# Reading the interface of a minibinder for LexA

The starting design is an 80-residue minibinder with four strands and a helix, modelled against the LexA repressor from Eubacteriales.

Target sequence: MTKYSKEEQLFNFIKNYQNDNGYPPTVREMCKAIKVSSTSTIFYYLNKLENSNKIKKNPNKNRALEIIDNEIATITTIKPFNDEGLTKIPVLGTVTCGEPILAVQTTDEYFMVSQTLFKGDNLFMLTAKGDSMINAGIYDGDKIVLRQQSSADNGDIVAALIDDSATIKRFFKENGHFRLQPENDEFSPIIVDNVQILGKVVGLVRKF

Starting binder: GLTLYLTMDPEAEEFEILVRDDDAPDAEPELVHRARVVEGELRAELASSPSLTADQRREIWRLIRVGVREFRAGLRRRRQ

The binder's first strand pairs with the target strand running from Val202 to Phe208. Its helix lies against target Tyr23, Ala136 and Phe208, while its fourth strand meets the target loop around Ile75. All structures and binding effects described here are computed, and experiments might tell a different story. Each step edits the incumbent, the best design so far.

## 1. What does T3K+E45I do?

The pair brings a large predicted loss. Binder Thr3, on the first strand, only grazes the target, while Glu45, on the fourth, rests against target Ile75 and Ile78. The variant cannot be placed reliably, so neither edit can be singled out, and the start remains the incumbent.

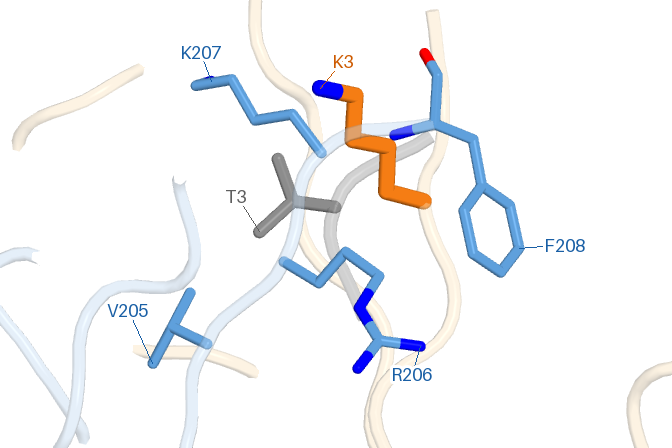
T3K is overlaid on the earlier pose, with the old side chain gray, the new one orange, and target Val205 to Phe208 blue. These views use one predicted model apiece and draw its polar contacts as dashes; a bond that most other predictions lack is treated as absent in the text.

## 2. How does S48L+W61Y fare?

It comes out ahead in the prediction and becomes the incumbent. In the binder's helix, Tyr61 keeps an aromatic ring against target Tyr23, as tryptophan did. On the fourth strand, Leu48 brushes target Asn62 where serine brushed Arg63. Elsewhere, binder Arg62 gains a hydrogen bond to target Tyr139, but two salt bridges disappear. The credit belongs to the pair.

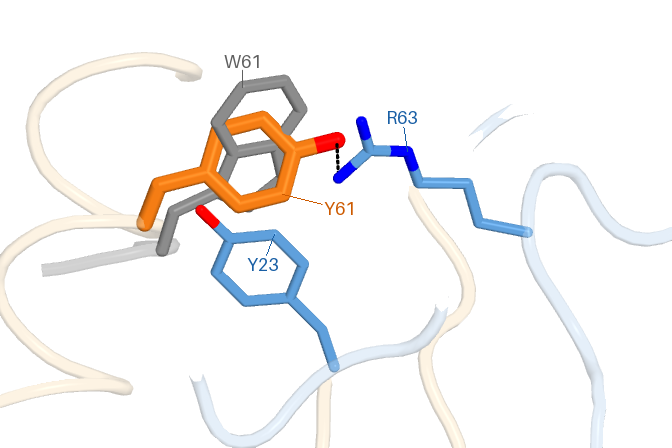
W61Y is shown beside target Tyr23 and Arg63.

## 3. What follows from L6Q+E41R?

The predicted effect is positive, and both edits are kept. On the binder's first strand, Gln6 preserves leucine's backbone hydrogen bond and packing with target Leu204. On the fourth, Glu41 had only skimmed target Lys15, whereas Arg41 forms a salt bridge with target Asp69 and leans on Ile72. Those contacts may outweigh sitting near the positively charged lysine.

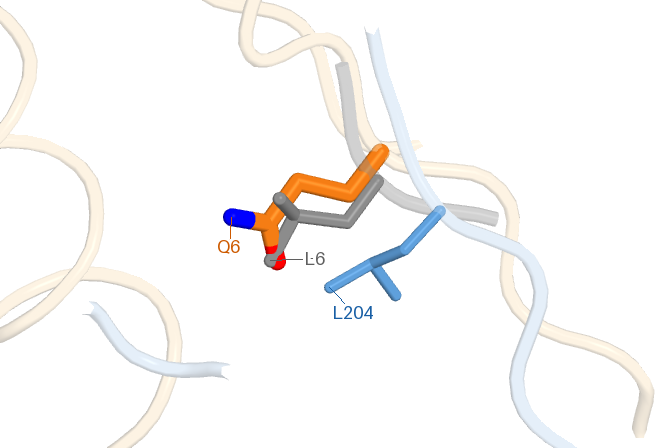
L6Q appears next to target Leu204.

## 4. Does T7N make a difference?

It is expected to enhance affinity and is carried forward. Asn7, on the binder's first strand, lies against target Leu117 just as threonine did, and binder Arg69 loses a hydrogen bond to the backbone of target Asn135. These contacts do not explain the gain.

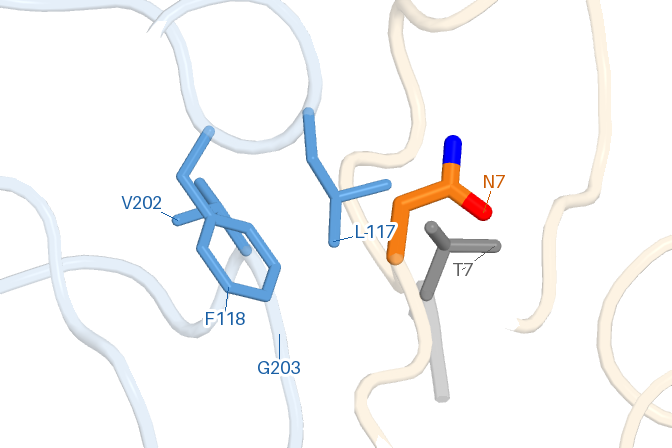
T7N is drawn with target Leu117, Phe118, Val202 and Gly203.

## 5. What happens with the reversal Q6L?

It comes out behind in the prediction, so Gln6 stays. Both residues make the same kinds of contact with target Leu204, although binder Met8 now loses touch with target Val201. This step isolates position 6: glutamine is preferred in this background, even if the reason is unclear.

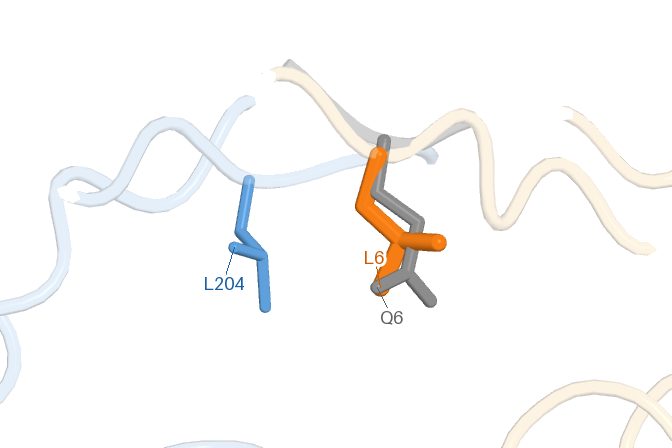
Q6L is shown against target Leu204.

## 6. How does T3W+V68Y compare?

The predicted effect is strongly negative, and neither edit is kept. Binder Trp3 presses on target Phe111 and Val205 to Lys207, which threonine hardly reached. In the helix, Tyr68 extends valine's contact with target Asn21 and Gly22 to Asn19 and Asp20, while binder Arg72 loses its hydrogen bond to that same Asn19. The bulky rings touch more of the target, but either may be crowding the interface.

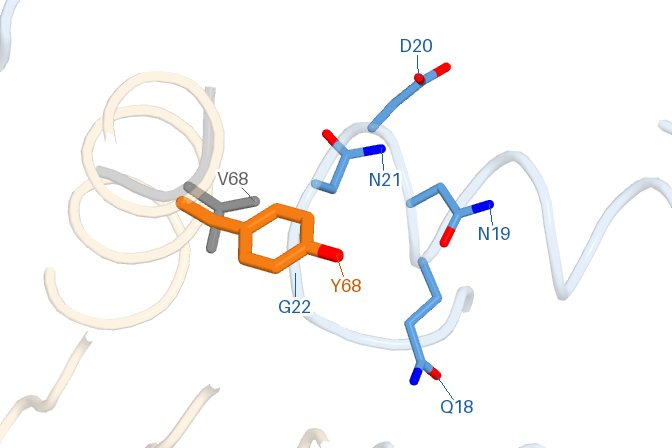
V68Y faces the target stretch from Gln18 to Gly22.

## 7. What comes of L4Y+I60N?

This pair is expected to reduce affinity sharply and is dropped. On the binder's first strand, Tyr4 retains leucine's backbone bond to target Arg206 and its contact with Phe208. In the helix, Ile60 also lay against target Phe208, but Asn60 finds no lasting partner. Removing hydrophobic cover from that ring is a plausible cause, though Tyr4 may contribute.

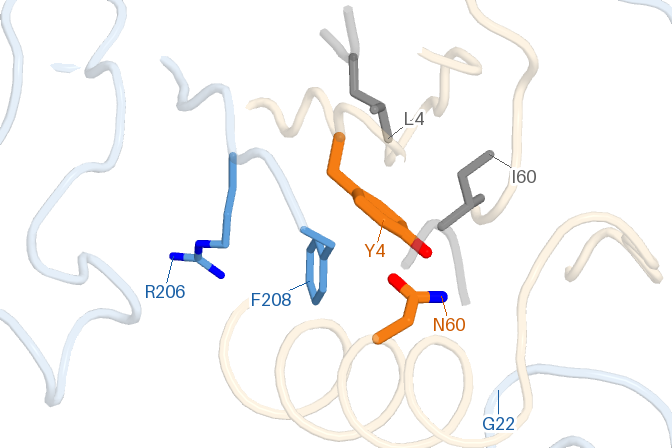
L4Y+I60N is pictured with target Gly22, Arg206 and Phe208.

## 8. What is the effect of M8E?

A large predicted loss leaves the incumbent in place. Met8, in the loop after the binder's first strand, nestles against target Ile138, Val201 and Gly203 while its backbone bonds to Val202. With glutamate, no dependable binding arrangement emerges. A charge is probably costly to bury in this nonpolar patch.

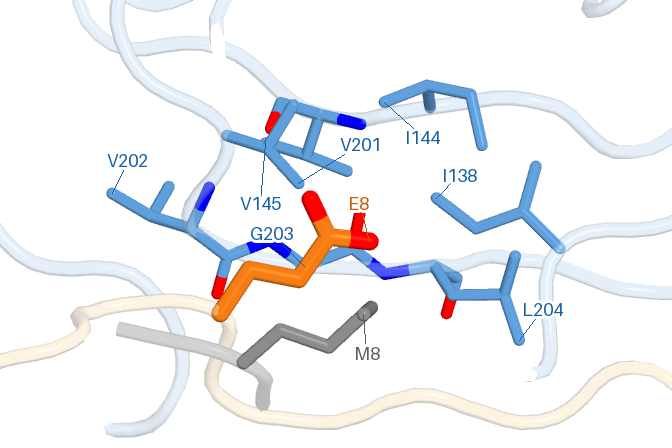
M8E is overlaid on the earlier pose, among target residues including Ile138 and Val201 to Leu204.

## 9. Where does L63Q land?

It lands ahead in the prediction and joins the incumbent. Leu63, in the binder's helix, made only glancing contact with target Arg206. Gln63 hydrogen-bonds to both that arginine and the backbone of target Gly137. An amide can donate and accept hydrogen bonds, which likely suits this polar spot better than a hydrocarbon does.

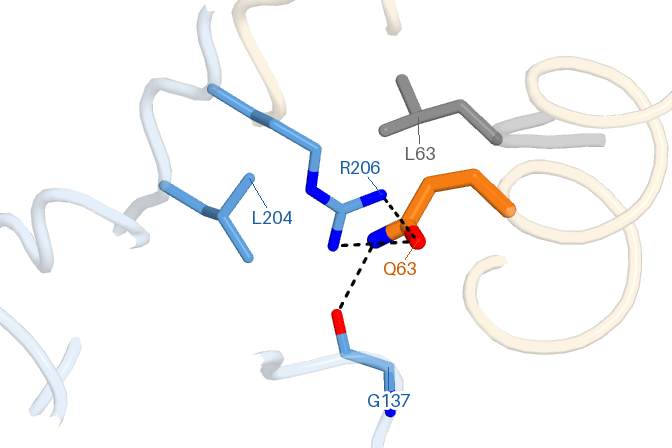
L63Q is shown with target Gly137, Leu204 and Arg206.

## 10. What does M8A+R43K change?

The pair is expected to reduce affinity and is set aside. Binder Ala8 keeps the backbone bond to target Val202 but gives up all of methionine's packing. On the fourth strand, Lys43 loses arginine's contact with target Ile72 and just reaches Asn19. The binder also shifts. An underfilled patch at position 8 could explain this, but the edits are not separated.

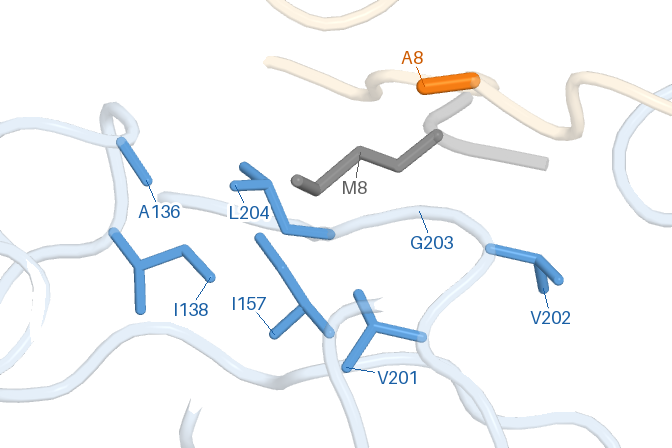
M8A appears amid target Ala136, Ile138, Ile157 and Val201 to Leu204.

## 11. How does M8W+A47Y turn out?

It falls far behind in the prediction, so the incumbent stands. Binder Trp8 still lies along target Val201 to Leu204 but misses Ile138. On the fourth strand, Tyr47 meets target Ile75 where alanine met Ile78. The binder moves, and its Asp9 and Glu11 lose bonds to target Val202 and Lys200, respectively. Either larger residue may be pushing it out of position.

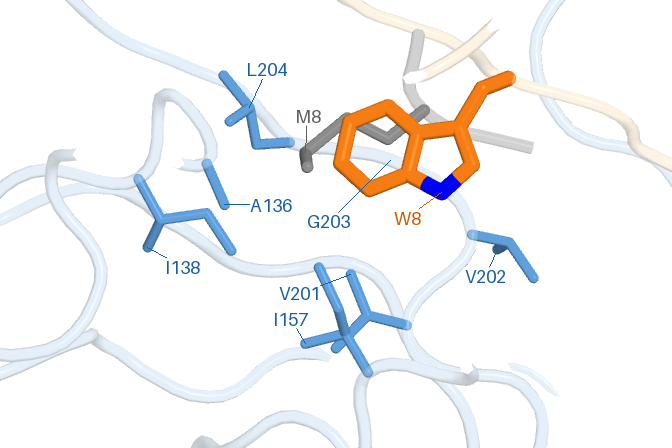
M8W is drawn near target Ala136, Ile138, Ile157 and Val201 to Leu204.

## 12. Does Y5V make a difference?

Predicted affinity is essentially unchanged, and the incumbent keeps Tyr5. On the binder's first strand, tyrosine touches target Val113, Leu117 and Val205, while valine touches Phe111, Phe118 and Val205. One set of hydrophobic contacts seems to substitute for the other.

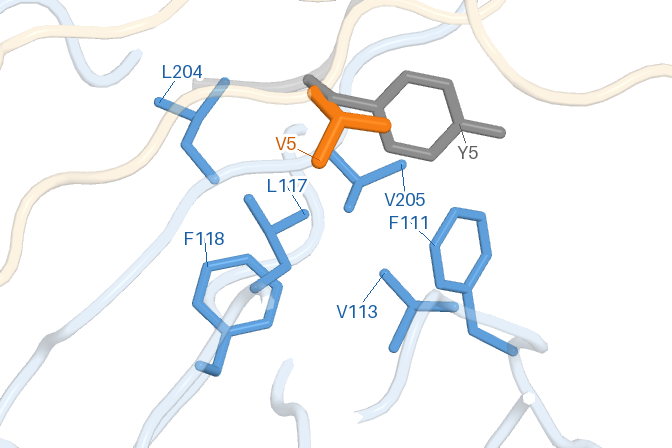
Y5V is shown among target Phe111, Val113, Leu117, Phe118 and Val205.

## 13. What happens with E11D+Y61E?

The predicted effect is negative, and the pair is not kept. In the binder's loop, Asp11 maintains glutamate's salt bridge to target Lys200. In the helix, Glu61 loses tyrosine's hold on target Tyr23, and the binder shifts. The missing aromatic contact is the likelier cause, although this step does not isolate it.

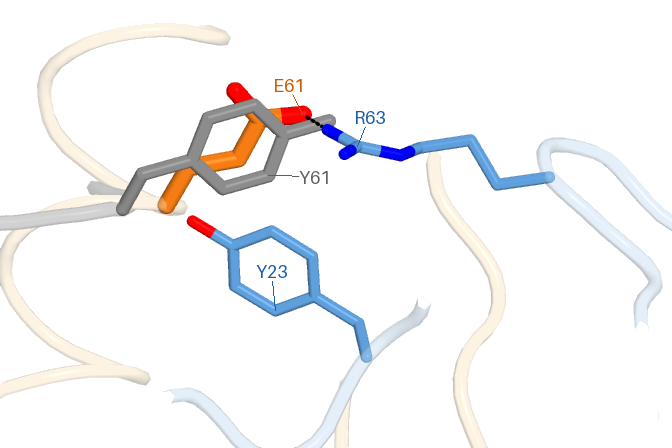
Y61E is pictured beside target Tyr23 and Arg63.

## 14. How does H33F fare?

The predicted loss is large, so His33 stays. On the binder's third strand, histidine hydrogen-bonds to the backbone of target Gly22. Phenylalanine cannot make that bond and settles against target Tyr23, while binder Arg65 loses hydrogen bonds to target Asn21 and Tyr23. The new packing appears to be poor compensation for these polar links.

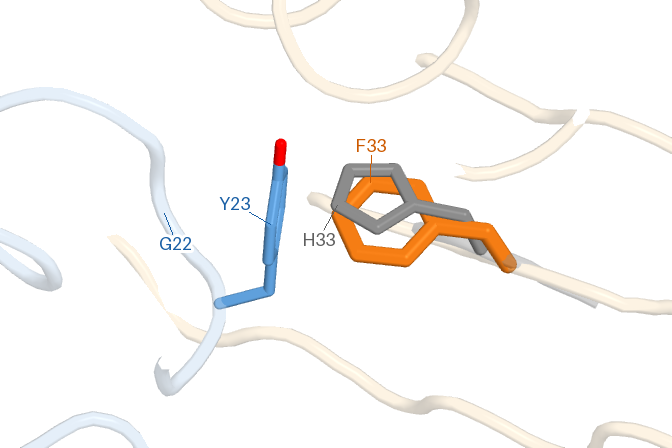
H33F appears with target Gly22 and Tyr23.

## 15. What does L2Q+M8V do?

It comes out behind in the prediction and is dropped. On the binder's first strand, Gln2 keeps leucine's backbone bond and packing with target Phe208. Binder Val8 holds the backbone bond to target Val202 but none of methionine's packing. Valine is probably too short for the patch, though a cost from Gln2 cannot be excluded.

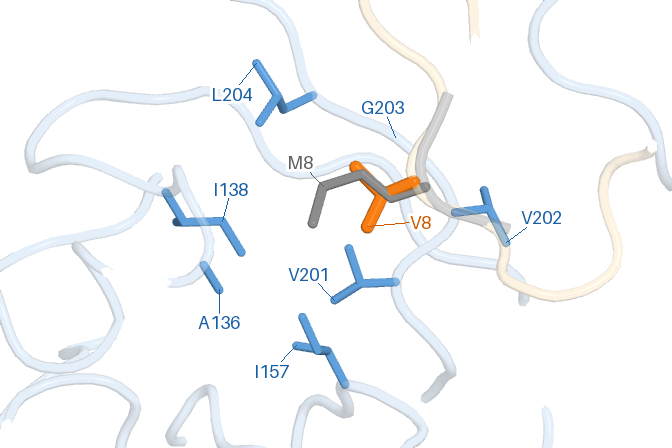
M8V is shown near target Ala136, Ile138, Ile157 and Val201 to Leu204.

## Which design leads overall?

The design carrying L6Q+T7N+E41R+S48L+W61Y+L63Q leads, finishing far ahead of the start in the prediction, with a confidently modelled interface.

Its sequence: GLTLYQNMDPEAEEFEILVRDDDAPDAEPELVHRARVVEGRLRAELALSPSLTADQRREIYRQIRVGVREFRAGLRRRRQ

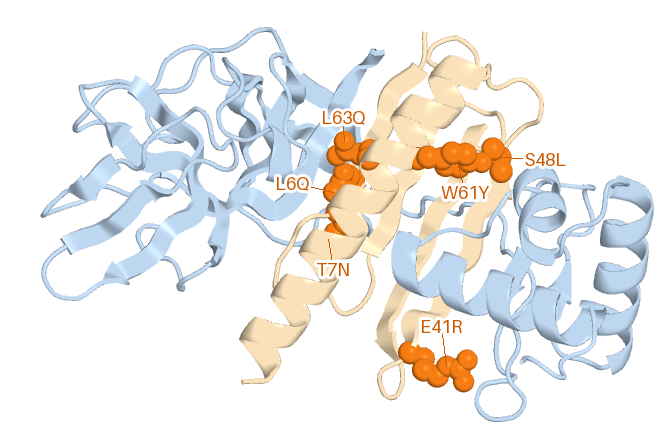
The whole complex shows the target in pale blue and the binder in pale orange, with side chains that differ from the start as orange spheres.

## What does this target want from a binder?

The predictions favor a binder that pairs its backbone with target Val202 to Phe208, through binder positions 2, 4, 6, 8 and 9. Position 8 appears to need a long, flexible, nonpolar side chain reaching target Ile138. Every variant lacking Met8 falls behind, although only glutamate is tested alone. Nearby on the binder, Gln6 and Asn7 are preferred, and position 5 accepts tyrosine or valine.

Polar side chains are favored where they can bond to the target's backbone, as binder His33 does at Gly22 and Gln63 at Gly137. Paired edits suggest, less firmly, hydrophobic binder Ile60 against target Phe208, aromatic Tyr61 against target Tyr23, and arginine at binder position 41.

The changes to avoid are a negative charge at binder position 8, a nonpolar ring at 33 and, probably, stripping the packing from the target's Tyr23 or Phe208. Extra bulk also calls for caution, since enlarging binder positions 3 and 68 together, or 8 and 47 together, brings a large predicted loss.